Target, flavodoxin from Actinomycetes: MRALVVYESMFGSTEEVARSVAKGLSGRMHVDVLNVDDAPDDLAGVDLVVAGGPTHVHGLTGKRTRDAAAQQAGERPLHSRKRGLREWLEGLATASPGTRAVTFDTRIDKPAWLTGSAARAAAKRLRRKGYRVSAAPESFFVTGKEAGDLHPGELERARSWGESLGDRADG

Starting minibinder: SERAYREHDAFLAEMRARLKARFAAHRRKQGQEEPTEAQAREEEKEVREMLEFLRAQFEREFRMQ

The two are predicted to dock like this:
Amino acid sequence: MRALVVYESMFGSTEEVARSVAKGLSGRMHVDVLNVDDAPDDLAGVDLVVAGGPTHVHGLTGKRTRDAAAQQAGERPLHSRKRGLREWLEGLATASPGTRAVTFDTRIDKPAWLTGSAARAAAKRLRRKGYRVSAAPESFFVTGKEAGDLHPGELERARSWGESLGDRADG
Amino acid sequence: SERAYREHDAFLAEMRARLKARFAAHRRKQGQEEPTEAQAREEEKEVREMLEFLRAQFEREFRMQ
Repeated sequence: MRALVVYESMFGSTEEVARSVAKGLSGRMHVDVLNVDDAPDDLAGVDLVVAGGPTHVHGLTGKRTRDAAAQQAGERPLHSRKRGLREWLEGLATASPGTRAVTFDTRIDKPAWLTGSAARAAAKRLRRKGYRVSAAPESFFVTGKEAGDLHPGELERARSWGESLGDRADG
Repeated sequence: SERAYREHDAFLAEMRARLKARFAAHRRKQGQEEPTEAQAREEEKEVREMLEFLRAQFEREFRMQ
């Protein structure tokens, strides 16, 4: 069985979580981990999709805000990062039957009604594309300091979550 | 560069309004229309901290480009 972990990351924390989730999955599945910039738009042959990204306050500070900043700077072709998780999910091909999906986000440790949740938004989009969203969206918390450092224990929790996802893939 | 910051300043202004609306909506769900003075101060502090977080993330991303 094959899993694909796709992440969007600004400061590395979401990438660290993605790689820990992949470690948890790798006991039961063949796992590839991809930055969203490199992710394919058709996931034929993938049994489990794991999508993760940072939560922006409204969940919509993705491509439009980044592209607007780049365009306003007058150096349009010089920016290498062109899309976020939201845009990738919007362009994603309809799922093959039986393909499972799960989502996670990183966010500051404040209520979801205040911050939003990228994991919930991603899950909604994956369901619209025909994926079977097979676990509740998960959040891993950052301190909000300079690097957006993960709270202690979050990488171990991410690995454990990944292990639980791999165990269910057999069932 | 300065255009990118102006666009981000406009984004932060919009986000400030949306965050304040989320606090107000949450209070209404609890049956409260107006915050107490203490609530208002705490909400303003929370909004400021979240906007500072968003600015810090923008600056790191901008430098990486």

All structures and outcomes here are computational predictions, not measurements.

## Design 1: F23Y

Problem: Binder Phe23 rests against target Trp113 and Leu114. What does F23Y do?

Solution: It ranks about level with the start, which remains the incumbent. Tyr23 keeps both contacts, so the added hydroxyl seems to contribute little.

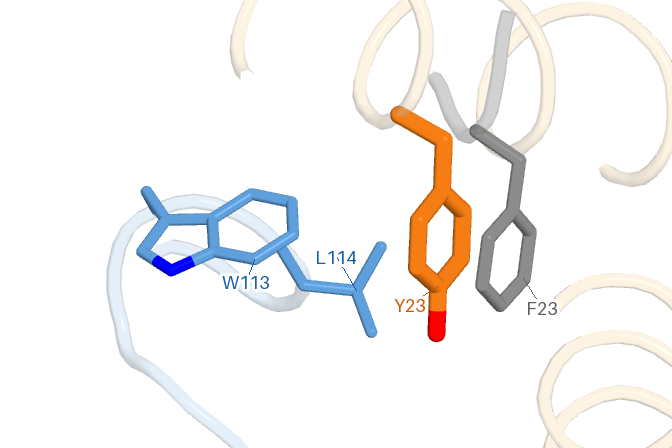
F23Y beside target Trp113 and Leu114, with the old side chain gray, the new one orange and target residues blue. Here and below, any dashes link polar atoms that lie close in one sampled model; the text goes by what most predictions agree on, which may be fewer bonds.

## Design 2: E7R

Problem: Binder Glu7 has no steady target contact. Does reversing its charge with E7R matter?

Solution: Predicted affinity hardly moves, and the incumbent stays. Arg7 hydrogen-bonds to target Gln71, a bond perhaps too exposed to water to add much.

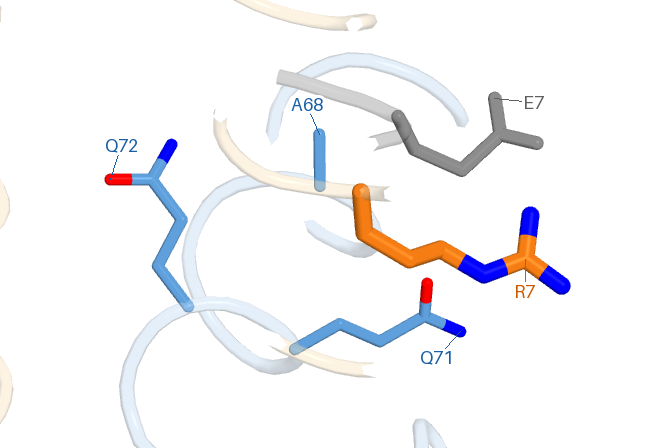
E7R near target Ala68, Gln71 and Gln72.

## Design 3: F11S and L19M

Problem: Binder Phe11 touches target Thr61, while binder Leu19 meets target Val57 and Leu114. How do F11S and L19M fare together?

Solution: They rank worse and are dropped. Ser11 makes no lasting contact, and Met19 retains only Leu114. Reduced hydrophobic packing is a likely cause, though either substitution could be responsible.

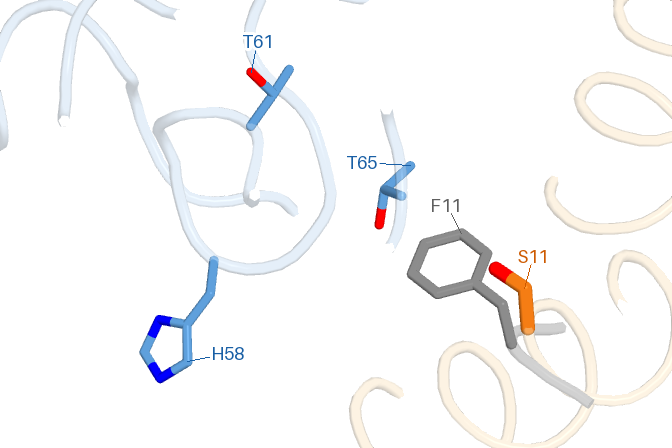
F11S near target His58, Thr61 and Thr65.

## Design 4: R22M and F23I

Problem: Binder Arg22 hydrogen-bonds to the backbone of target Val57 and Leu114, and binder Phe23 covers target Trp113 and Leu114. What follows from R22M with F23I?

Solution: The pair comes out behind in the prediction. Ile23 keeps both partners, but Met22 only grazes the target. Losing the hydrogen bonds may matter, as may losing the ring.

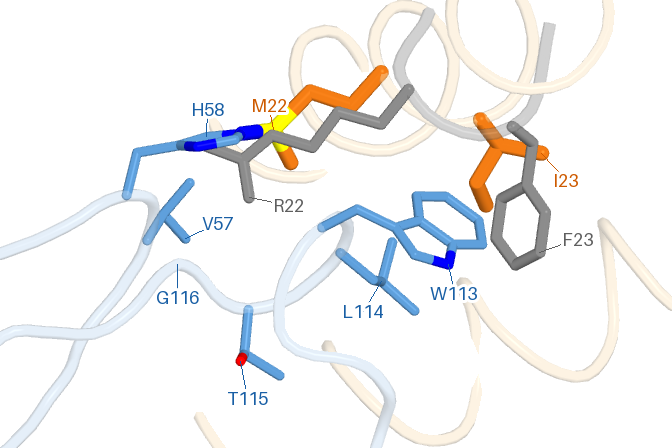
R22M and F23I with target Val57, Trp113 and Leu114.

## Design 5: R3H

Problem: Binder Arg3 brushes target Gln71. What is the effect of R3H?

Solution: The ranking is essentially unchanged, so Arg3 stays. His3 touches Gln71 just as lightly, suggesting a peripheral position.

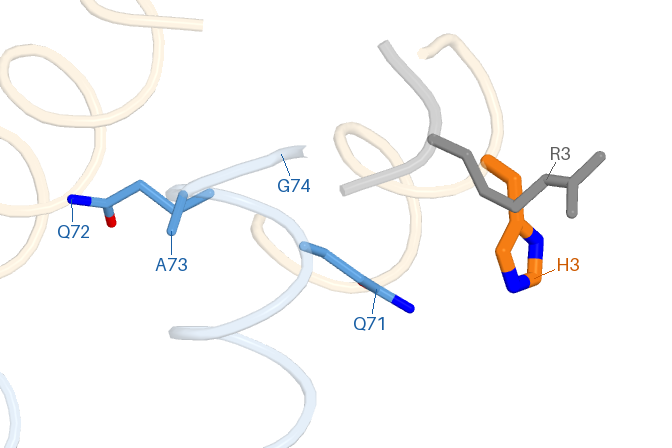
R3H near target Gln71 and Gln72.

## Design 6: R18I

Problem: Binder Arg18, in helix 1, lies against target His58. How does R18I compare?

Solution: Predicted affinity rises, making this the incumbent. Ile18 only skims target Val57, which hardly explains the gain. The benefit may be indirect: among other shifts, binder Arg60 gains a hydrogen bond to the backbone of target Ala147.

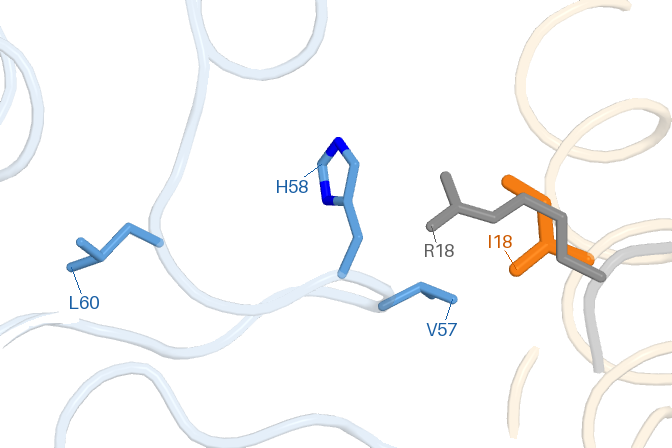
R18I with target Val57, His58 and Leu60.

## Design 7: L19K

Problem: Binder Leu19 sits against target Leu114. What happens with L19K?

Solution: It ranks far worse than the incumbent, and the binder cannot be placed reliably. Burying a charge against this hydrophobic patch is probably too costly.

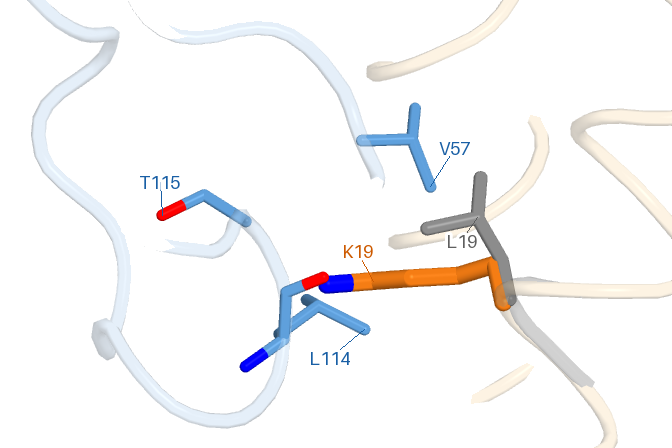
L19K laid onto the earlier design's pose, with target Val57, Leu114 and Thr115.

## Design 8: E7L

Problem: In the incumbent, binder Glu7 just reaches target Gln71. What does E7L change?

Solution: It is predicted to destabilize the complex. Leu7 meets target Gln72, the pose shifts, and binder Arg60 loses its hydrogen bond to the backbone of target Glu146. The new contact may draw the binder out of a better arrangement.

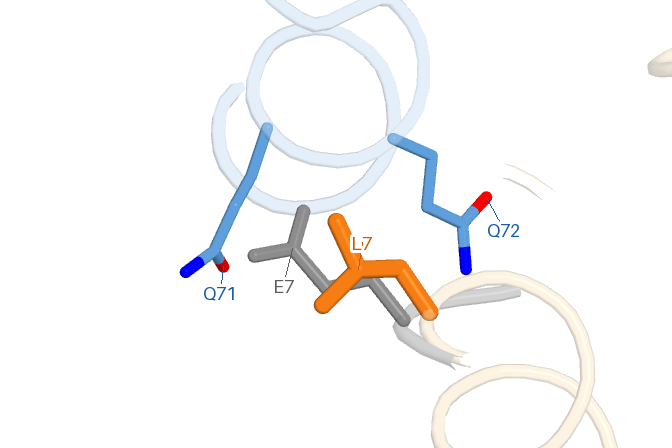
E7L near target Gln71 and Gln72, with the old binder laid onto the new pose.

## Design 9: M50I and E61M

Problem: On helix 2, binder Met50 contacts target Ile108, Lys110 and Thr115, and binder Glu61 contacts target Phe11. Where does M50I with E61M rank?

Solution: This design ranks better and becomes the incumbent, retaining R18I. Ile50 adds target Leu114 to its partners, while Met61 offers the target's Phe11 ring an uncharged neighbour. Both plausibly improve hydrophobic packing, but their contributions cannot be separated.

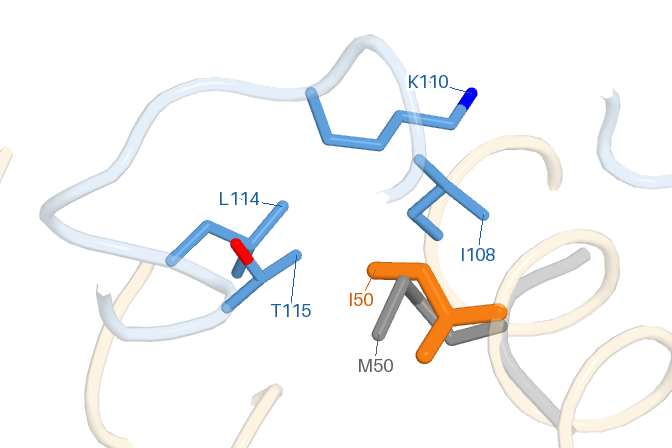
M50I among target Ile108, Lys110, Leu114 and Thr115.

## Design 10: V47I

Problem: Binder Val47 lacks a consistent target partner. Does V47I make a difference?

Solution: The prediction is a near tie, and the incumbent holds. Ile47 also makes no steady contact, so one extra carbon apparently cannot close the gap.

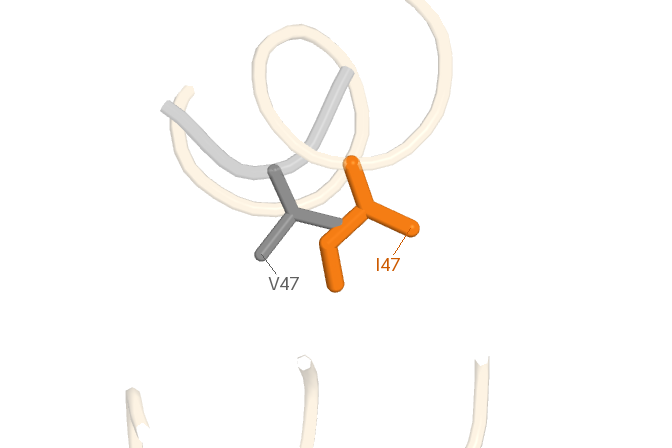
V47I, with no target residue close enough to draw.

## Design 11: R22L and A56R

Problem: Binder Arg22 now hydrogen-bonds to target His58 and the Leu114 backbone, and binder Ala56 touches target Ala147. What do R22L and A56R bring?

Solution: Predicted affinity falls. Leu22 touches both partners without hydrogen bonds, while Arg56 bonds to the backbone of target Gly144 and leans on Lys145. The lost bonds may outweigh the new one, although neither substitution is tested alone.

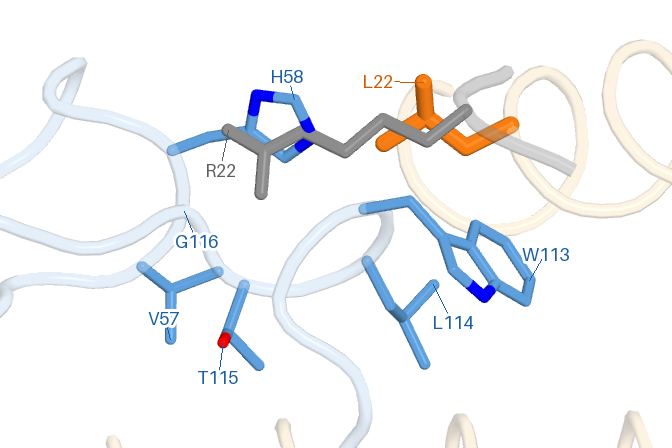
R22L with target Val57, His58 and Leu114.

## Design 12: R60Y

Problem: Binder Arg60 touches target Phe11 and Ala147, hydrogen-bonds to the Glu146 and Ala147 backbone, and forms a salt bridge with Asp149. How does R60Y fare?

Solution: It comes out far behind in the prediction. Tyr60 still meets Phe11 and Ala147 but makes none of the polar interactions. This acidic target loop seems to need arginine's charge and hydrogen-bond donors.

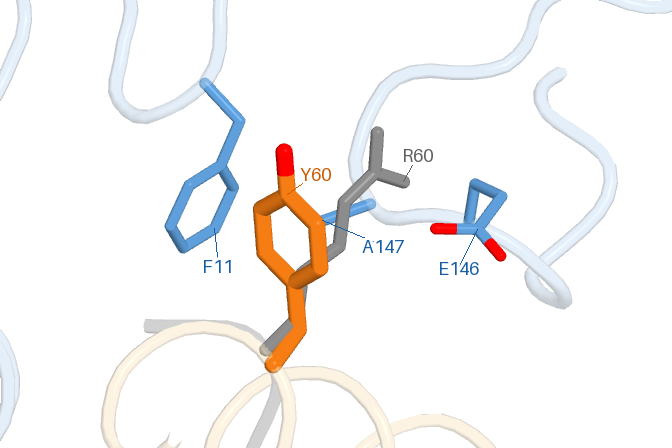
R60Y with target Phe11, Glu146 and Ala147, the old binder laid onto the new pose.

## Design 13: F11V and F53L

Problem: Binder Phe11 rests on target Gly59, and binder Phe53 spans target Ile108, Val142, Gly144 and Ala147. What comes of F11V with F53L?

Solution: Together they are predicted to destabilize the complex. Val11 touches target His58 instead, and Leu53 reaches only Ile108 and Gly144. The smaller side chains probably fill the interface less well, though their separate effects are unknown.

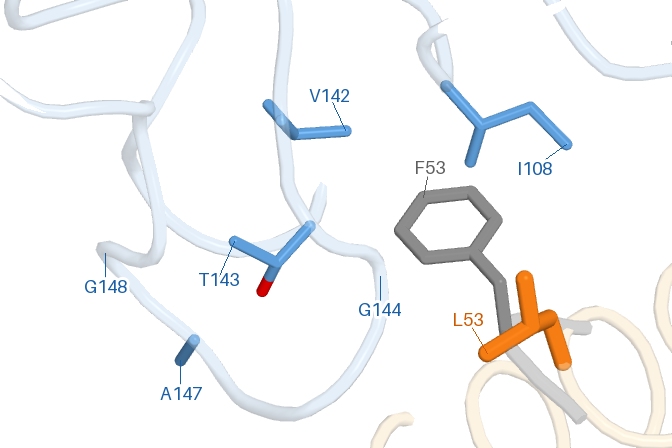
F53L with target Ile108, Val142, Gly144 and Ala147.

## Design 14: E14G

Problem: Binder Glu14 makes no sustained target contact. How does the complex respond to E14G?

Solution: It ranks about the same, and Glu14 is retained. Gly14 also has no steady partner. Glycine often weakens helices, but no clear penalty appears here.

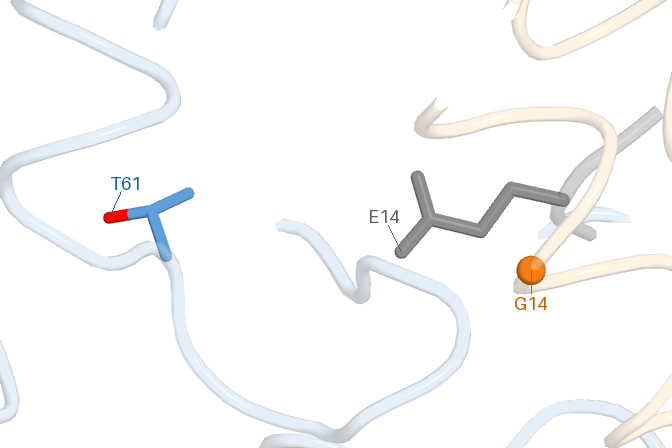
E14G near target Thr61.

## Design 15: E46W and Q57L

Problem: Binder Glu46 forms a salt bridge with target Lys110, and binder Gln57 touches target Phe11 and Ala147. What do E46W and Q57L do?

Solution: Predicted affinity stays level, leaving the incumbent in place. Trp46 lies against target Lys110, Pro111 and Leu114, and Leu57 adds target His56. The extra packing may simply offset the lost salt bridge.

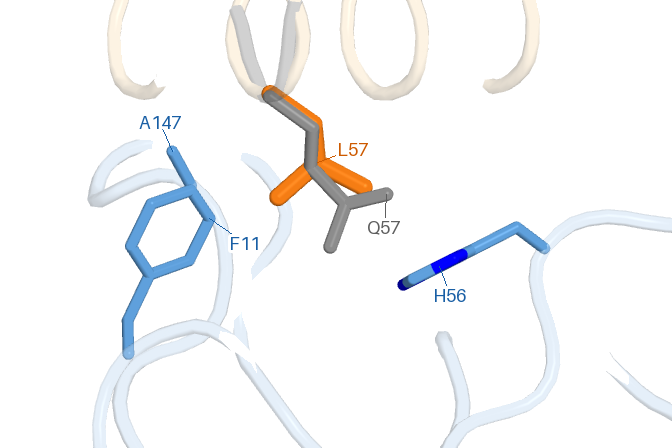
Q57L with target Phe11, His56 and Ala147, the old binder laid onto the new pose.

## Design 16: F23I and I50E

Problem: Binder Phe23 meets target Trp113 and Leu114, while binder Ile50 nestles among target Ile108, Lys110, Leu114 and Thr115. How does F23I with I50E compare?

Solution: Predicted affinity falls sharply, and no dependable binding arrangement emerges. A carboxylate in this largely hydrophobic site is a plausible cause, despite nearby Lys110, but F23I may contribute.

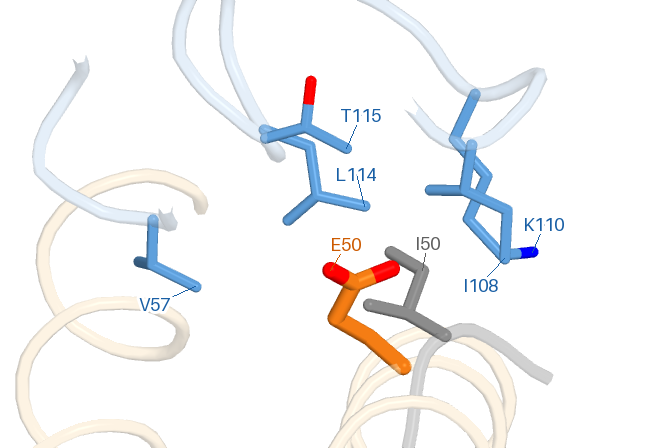
I50E with target Ile108, Lys110, Leu114 and Thr115.

## What the predictions favor

The best design carries R18I, M50I and E61M, and ranks far better than the start, with a confidently predicted interface.

Its sequence: SERAYREHDAFLAEMRAILKARFAAHRRKQGQEEPTEAQAREEEKEVREILEFLRAQFERMFRMQ

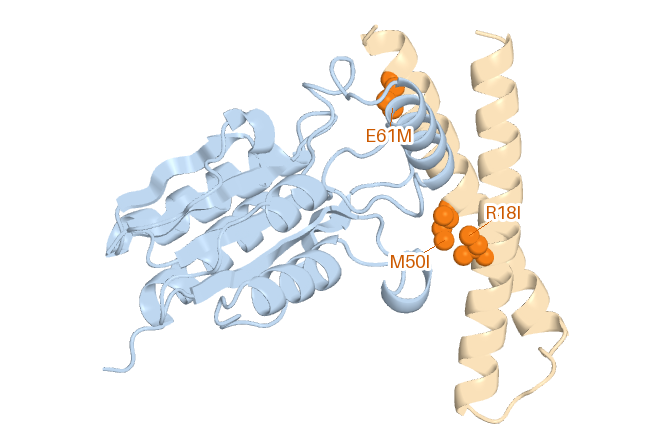
The final complex, with the target pale blue, the binder pale orange and the R18I, M50I and E61M side chains as orange spheres.

The predictions favor a hydrophobic binder face: Leu19, Phe23 and Ile50 around target Leu114, Phe53 across target Ile108 and Val142, and Met61 against target Phe11. At binder position 18, they prefer isoleucine to arginine.

They also favor two binder arginines. Arg60, engaging the target loop from Glu146 to Asp149, has the clearest support. Arg22, bonding to target His58 and the Leu114 backbone, is supported only by paired substitutions.

The changes tried at binder positions 3, 14 and 47 matter little. The predictions argue against leucine at 7, shrinking the rings at 11 and 53 together, removing either anchoring arginine, and placing charges at 19 or, probably, 50.